# Mutating a minibinder against the toxin RelE

The target is the bacterial addiction module toxin RelE.

Target sequence: MWQIHFTKKAEKDFSKLTPEIRKRIDRAIVEKLQTAPEKYLVPLAGDLTGFYKFRVGDYRLLCAREGVQLVVTVVRVAHRREVYS

Starting binder sequence: DMVIIILIIGLKKMRKATKSKSIKRRLTNLIDKLTDILKRGGQGSEDELVNIIMEIINVEDDMQ

The predicted pose of the binder on its target:
Amino acid sequence: MWQIHFTKKAEKDFSKLTPEIRKRIDRAIVEKLQTAPEKYLVPLAGDLTGFYKFRVGDYRLLCAREGVQLVVTVVRVAHRREVYS
Amino acid sequence: DMVIIILIIGLKKMRKATKSKSIKRRLTNLIDKLTDILKRGGQGSEDELVNIIMEIINVEDDMQ
Repeated sequence: MWQIHFTKKAEKDFSKLTPEIRKRIDRAIVEKLQTAPEKYLVPLAGDLTGFYKFRVGDYRLLCAREGVQLVVTVVRVAHRREVYS
Repeated sequence: DMVIIILIIGLKKMRKATKSKSIKRRLTNLIDKLTDILKRGGQGSEDELVNIIMEIINVEDDMQ
């Protein structure tokens, strides 16, 4: 079973979501990322970057994998077309 | 610095793969921003880098 870690920024992103959206994302993490992340993580800008996206409805999780450990780090949580500054 | 270089390489591959002039322009802008971070040595740019990566997600979504 994979361990899922959130960065401080990802936790802040997550806390701004409604309880309903947080529950949907939590369920997707447990059902998909913790069991078989290789099936659901999509590499960003090629598969050598170490960055991946994970989709839950209209939301995206920016994820990172480092080394050979069974850990996925959620770096950010954002709505599909959220503009960052 | 290794991550930034790998990202630039990936974005250049994406730019070659698309026929869209607008997507090519967006990818060029992102490459330029990453190059600027690389020239500064990358220090103090963590938020800027993450924002660029989030925009890469948006560009990939628009390419599909």

Every structure and every verdict on binding here is a computed prediction, not a measurement.

## Trial 1: I6M/D62A

Problem: Binder Ile6 rests against target Leu48 and Thr49, and binder Asp62 forms a salt bridge with target Arg81. What does I6M/D62A do?

Solution: The pair is predicted to be harmless but no better, so the starting sequence remains the working design. Met6 keeps the same partners, Ala62 makes no steady contact, and binder Ile53 and Ile56 now meet target Leu44. The bridge to Arg81 appears dispensable.

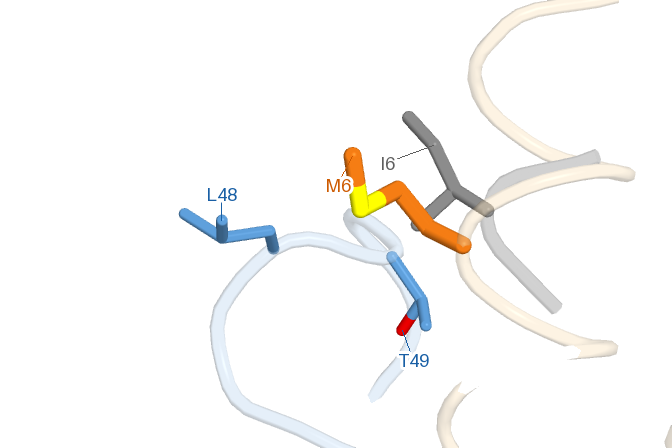
I6M beside target Leu48 and Thr49, with the old side chain gray, the new one orange and target residues blue. In every panel, a dashed line is a polar contact in that particular model; the discussion ignores those that don't recur across predictions.

## Trial 2: D61Q/D62L

Problem: Binder Asp61 pairs with target Lys53 and Arg60, and its neighbor Asp62 with target Arg81. What happens when D61Q/D62L removes both charges?

Solution: Predicted affinity decreases sharply, and the mutations are dropped. The binder can no longer be placed reliably. Since Asp62 was replaceable in trial 1, the likelier cause is losing the acid at position 61.

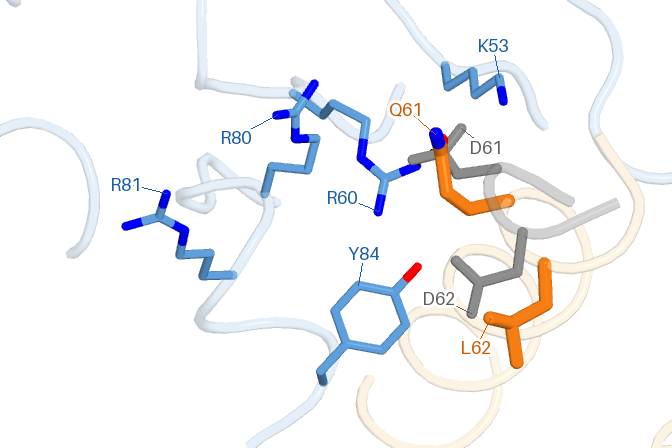
D61Q/D62L with target Lys53, Arg60, Arg80, Arg81 and Tyr84.

## Trial 3: V50F/E60I

Problem: In binder helix 3, Val50 contacts target Val75 and Arg76, while Glu60 hydrogen-bonds to the backbone of target Ala45. How does V50F/E60I fare?

Solution: It is predicted to be harmful and is not kept. The binding geometry becomes uncertain. Phenylalanine may crowd its site, and an isoleucine side chain cannot hydrogen-bond, so either could be responsible.

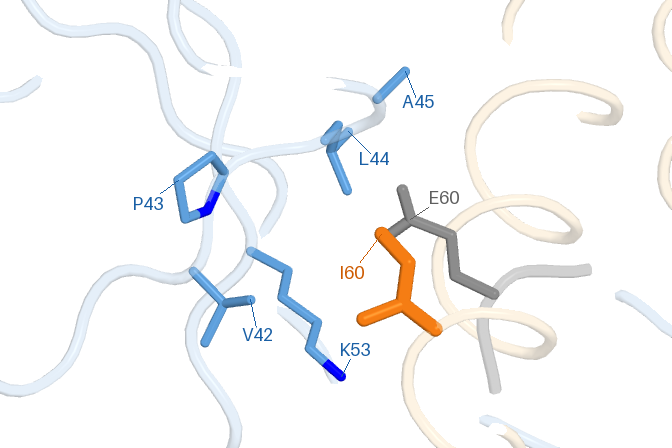
E60I with target Pro43, Leu44, Ala45 and Lys53.

## Trial 4: L7Y/N51F

Problem: Binder Leu7 touches target Thr49. Binder Asn51 lies against target Tyr84 and hydrogen-bonds to the Ser85 backbone. What follows from L7Y/N51F?

Solution: Predicted affinity decreases, leaving the working design unchanged. No dependable model of the complex emerges. One or both aromatic rings may be too bulky.

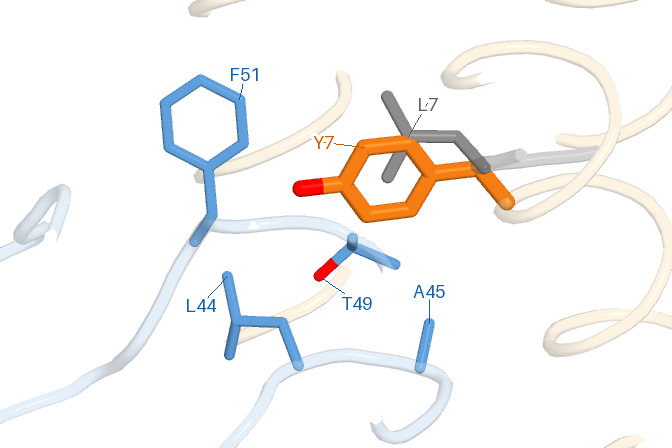
L7Y with target Leu44, Ala45, Thr49 and Phe51.

## Trial 5: I56L/D61E

Problem: Binder Ile56 grazes target Ala45, and binder Asp61 bridges to target Lys53 and Arg60. Does I56L/D61E matter?

Solution: Predicted affinity holds steady, and the pair is not adopted. Leu56 only brushes target Leu44 and Ala45, while Glu61 keeps the salt bridges and leans on Arg60. Alongside trial 2, this suggests that charge matters more than length at position 61.

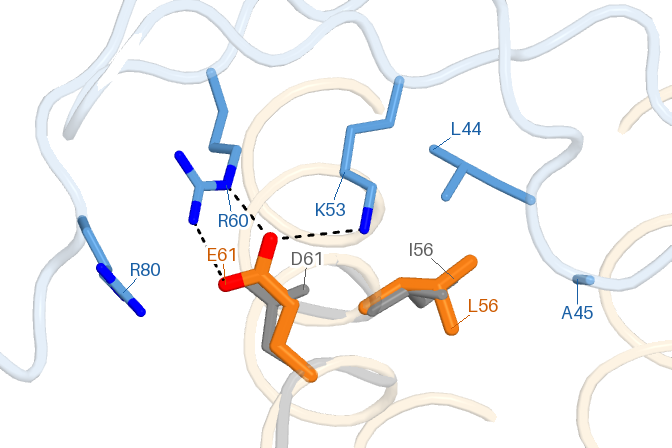
I56L/D61E with target Leu44, Ala45, Lys53 and Arg60.

## Trial 6: I53R/E60F

Problem: Binder Ile53 sits against target Phe51 and Leu62, and binder Glu60 bonds to the target's Ala45 backbone. What is the effect of I53R/E60F?

Solution: The change is predicted to be very harmful and is discarded. The binder's placement is unreliable. Arginine probably suits this hydrophobic patch poorly, though losing the Glu60 hydrogen bond may also contribute.

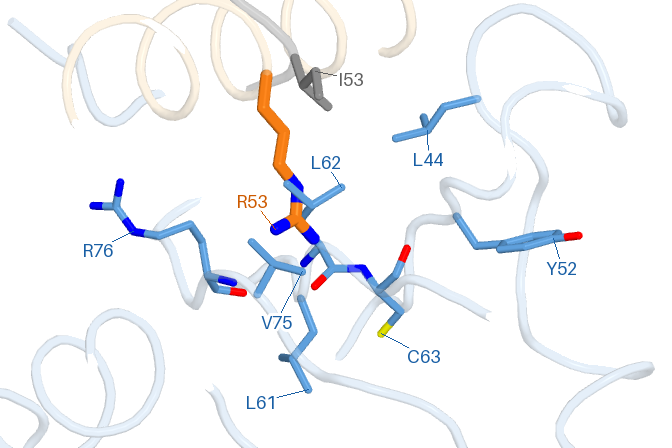
I53R laid onto the earlier design's pose, with target Leu44, Leu62, Val75 and Arg76.

## Trial 7: V50L/I53L

Problem: Binder Val50 meets target Val75 and Arg76, and binder Ile53 meets target Phe51 and Leu62. What does V50L/I53L do?

Solution: Predicted affinity increases greatly, and this becomes the working design. Leu50 keeps the old contacts and also reaches target Lys9, while Leu53 has the same partners as before. Longer reach at 50 and different branching at 53 may give a closer fit, but neither mutation is tested alone.

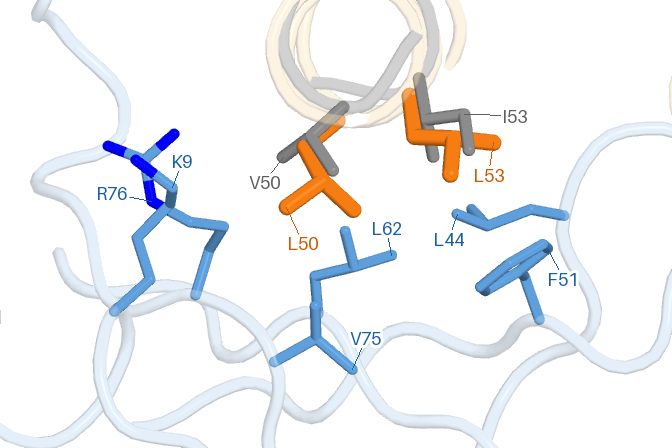
V50L/I53L with target Lys9, Phe51, Leu62, Val75 and Arg76.

## Trial 8: D47Y/N51M

Problem: Binder Asp47 forms a salt bridge with target Lys9, and binder Asn51 now hydrogen-bonds to target Arg76. How does D47Y/N51M compare?

Solution: The pair is predicted to be harmful and is set aside. Neither new residue holds a steady contact, and binder Asn58 loses its bond to the target's Glu82 backbone. Giving up polar contacts without gaining any packing probably explains the cost.

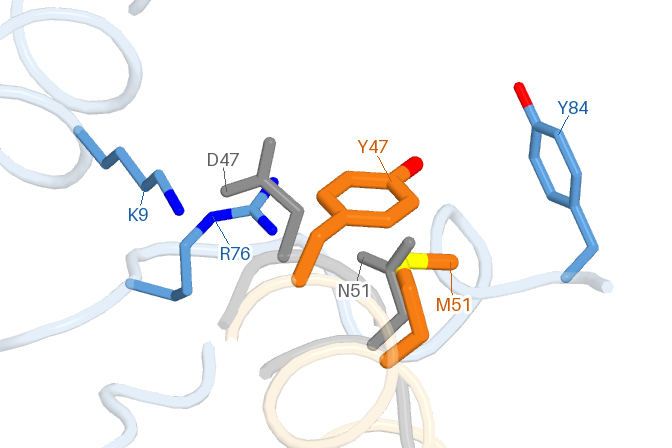
D47Y/N51M with target Lys9, Arg76 and Tyr84.

## Trial 9: V3L/L53M

Problem: Binder Val3 and Leu53 both touch target Phe51, and Leu53 also touches target Leu62. What comes of V3L/L53M?

Solution: There is little change in predicted affinity, so the working design stands. Leu3 adds target Thr49 and Met53 adds target Leu44, but binder Ile57 loses Leu44. The gains and the loss may cancel.

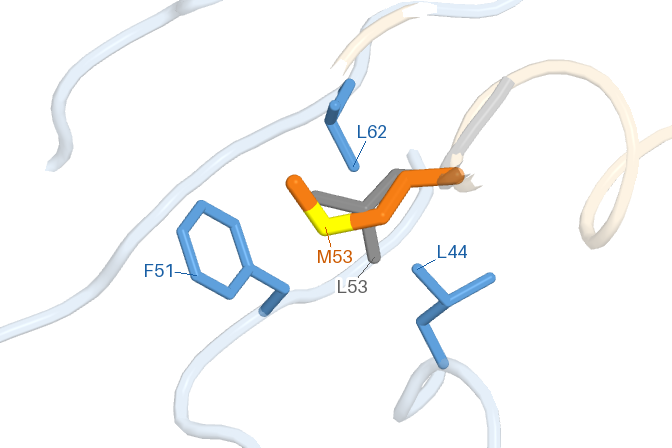
L53M with target Leu44, Phe51 and Leu62.

## Trial 10: L53I/N58D

Problem: Binder Leu53 contacts target Phe51 and Leu62, and binder Asn58 hydrogen-bonds to the backbone of target Glu82. What happens with L53I/N58D?

Solution: Predicted affinity decreases steeply, and neither mutation is kept. Ile53 touches target Leu44, Phe51 and Leu62, while Asp58 lies against target Arg81 and bonds to its backbone. These contacts do not explain the drop. Undoing part of trial 7 may matter, as may the new charge.

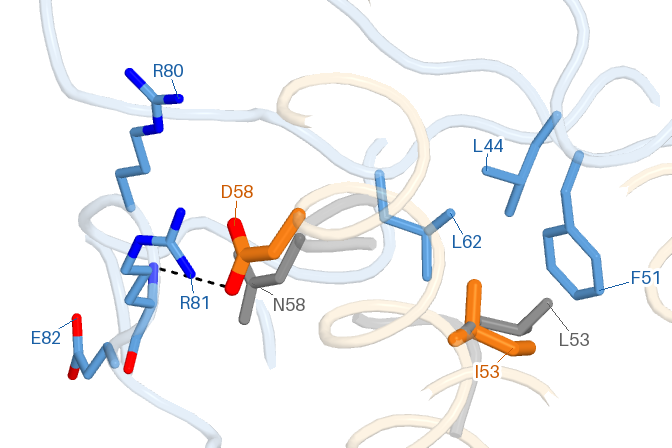
L53I/N58D with target Leu44, Phe51, Leu62, Arg81 and Glu82.

## Trial 11: G10D/L53A

Problem: Binder Gly10, in helix 1, hardly reaches target Ala45, while binder Leu53 covers target Phe51 and Leu62. How does G10D/L53A fare?

Solution: This variant is predicted to be very harmful and is dropped. Asp10 contacts Ala45, which binder Met14 no longer touches, and Ala53 retains only Leu62. Alanine probably leaves the patch underfilled, and aspartate may be unwelcome beside a nonpolar residue.

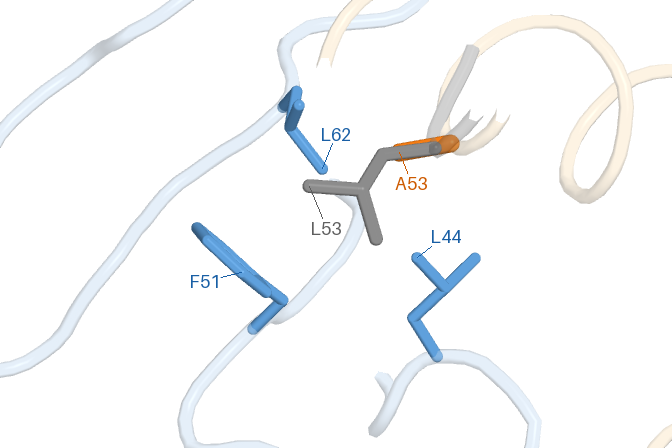
L53A with target Leu44, Phe51 and Leu62.

## Trial 12: L7H/D61P

Problem: Binder Leu7 rests on target Thr49, and binder Asp61 now pairs with target Lys53, Arg55 and Arg60. What does L7H/D61P do?

Solution: Predicted affinity decreases greatly, so the working design stays. No trustworthy binding arrangement is found. Proline removes the charge and may distort helix 3, although a cost from the more polar His7 cannot be excluded.

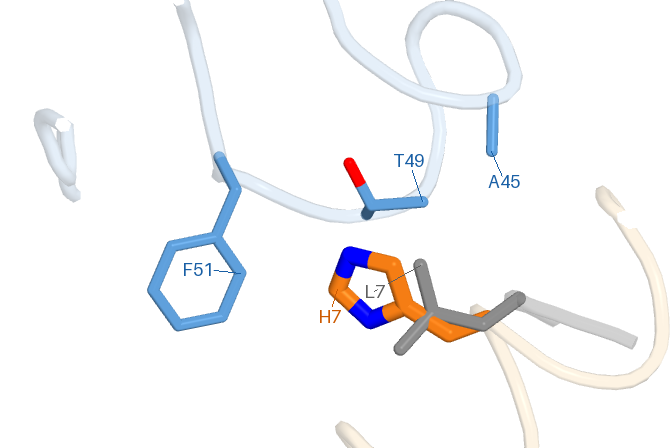
L7H with target Ala45, Thr49 and Phe51.

## Trial 13: L53M/N58P

Problem: Binder Leu53 lies against target Phe51 and Leu62, and binder Asn58 bonds to the target's Glu82 backbone. What follows from L53M/N58P?

Solution: The pair is predicted to be harmless but is not carried forward. Met53 adds target Leu44, and Pro58 meets target Val83 and Tyr84. Binder Met54 also reaches Val83, and binder Arg26 and Asp62 hydrogen-bond to Tyr84, while binder Ile57 loses Leu44 and Leu62. New contacts with the target's tail may offset the losses.

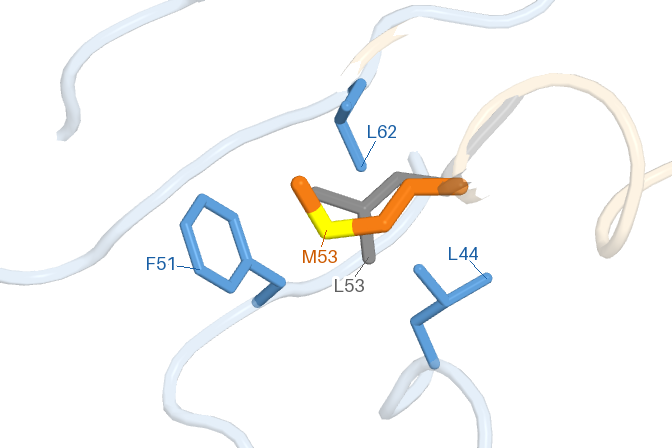
L53M beside target Leu44, Phe51 and Leu62.

## Trial 14: L50H/N51G

Problem: Binder Leu50 touches target Lys9, Val75 and Arg76, and binder Asn51 hydrogen-bonds to that arginine. What is the effect of L50H/N51G?

Solution: Predicted affinity stays about level, and the working design is retained. His50 contacts target Leu62 and Val75, and Gly51 just skims target Tyr84. The contacts do not explain this tolerance, but neither replaced residue seems essential.

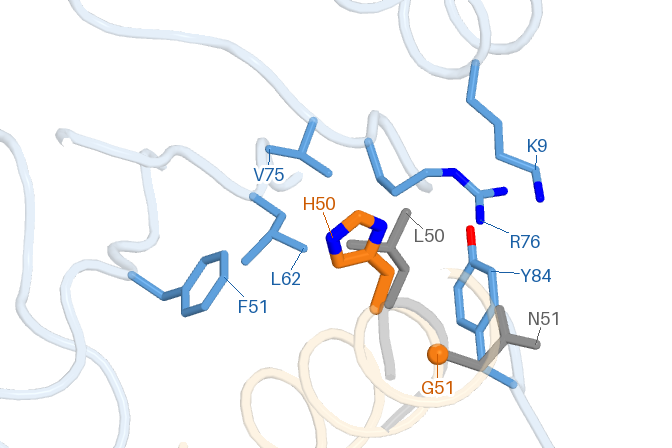
L50H/N51G with target Lys9, Leu62, Val75, Arg76 and Tyr84.

## Trial 15: L53F/I57R

Problem: Binder Leu53 contacts target Phe51 and Leu62, and binder Ile57 nestles among target Leu44, Lys53, Arg60 and Leu62. How does L53F/I57R compare?

Solution: It is predicted to be very harmful and is rejected. Where the binder sits becomes uncertain. Arg57 would bring positive charge close to the target's Lys53 and Arg60, and Phe53 may be too large for its site.

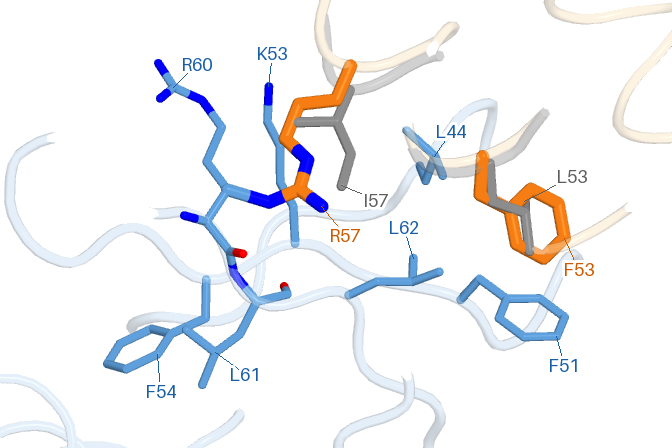
L53F/I57R with target Leu44, Phe51, Lys53, Arg60 and Leu62.

## Trial 16: I6N/L53M

Problem: Binder Ile6 touches target Leu48 and Thr49, and binder Leu53 touches target Phe51 and Leu62. What comes of I6N/L53M?

Solution: The pair is predicted to be helpful and joins the working design. Asn6 keeps the old contacts and adds a hydrogen bond to the Leu48 backbone. Met53 gains target Leu44 as binder Ile57 loses it. L53M brought no gain with other partners in trials 9 and 13, so the new bond is a plausible reason, though I6N is never tested alone.

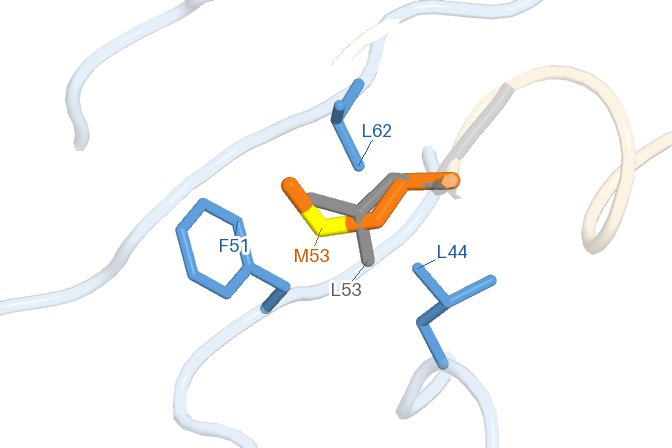
L53M among target Leu44, Phe51 and Leu62.

## Trial 17: L11V/N51V

Problem: Binder Leu11 grazes target Ala45, while binder Asn51 hydrogen-bonds to target Arg76 and rests on target Tyr84. What does L11V/N51V do?

Solution: Predicted affinity decreases, and the pair is dropped. Val11 remains marginal, and Val51 keeps only Tyr84. The lost hydrogen bond may contribute, but trial 14 tolerated that loss, so valine's low preference for helices could also matter at either position.

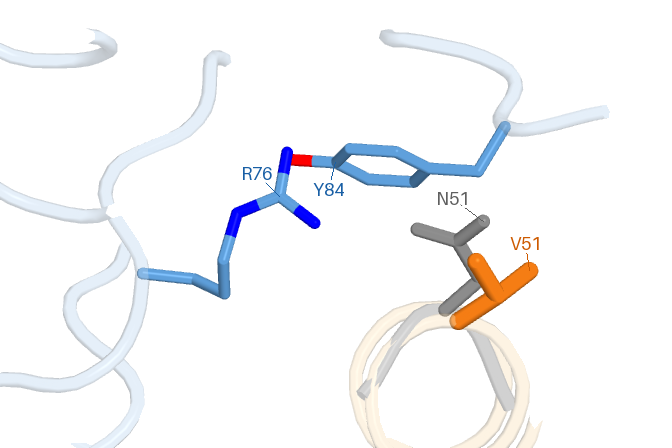
N51V with target Arg76 and Tyr84.

## What RelE wants from a binder

The best design comes from trial 16 and carries I6N/V50L/I53M. Its predicted affinity is far above that of the start, and its interface is modelled with confidence.

Final binder sequence: DMVIINLIIGLKKMRKATKSKSIKRRLTNLIDKLTDILKRGGQGSEDELLNIMMEIINVEDDMQ

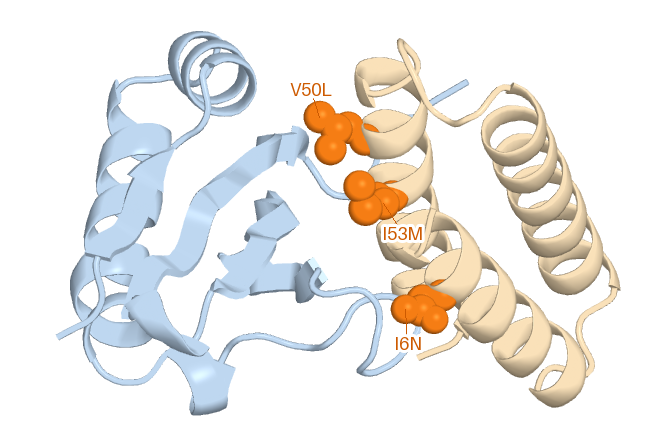
The whole final complex, with the target pale blue, the binder pale orange and side chains that differ from the start as orange spheres.

The predictions favor a hydrophobic face on helix 3, where binder Leu50, Met53, Met54 and Ile57 cover the target's strands around Phe51, Leu62, Val75 and Arg76. Position 53 does best with leucine or methionine, while position 50 also tolerates histidine in the pair tried.

Acidic residues flank this face. The predictions favor aspartate or glutamate at binder position 61, facing target Lys53 and Arg60. Binder Asp47 pairs with target Lys9, and binder Glu60 with target Lys53 and the Ala45 backbone, whereas binder Asp62 appears optional.

Around the edges, the favored design uses asparagines at 6, 51 and 58 to hydrogen-bond to the target's Leu48 backbone, Arg76 and Glu82 backbone, respectively. In helix 1, binder Val3 and Leu7 add nonpolar contacts with target Phe51 and Thr49.

The predictions disfavor variants that remove the acid at binder position 47, 60 or 61, put arginine at 53 or 57, place alanine or phenylalanine at 53, put a ring at 7, or make 51 hydrophobic. Because every trial changes two residues, each of these single-position lessons remains an inference.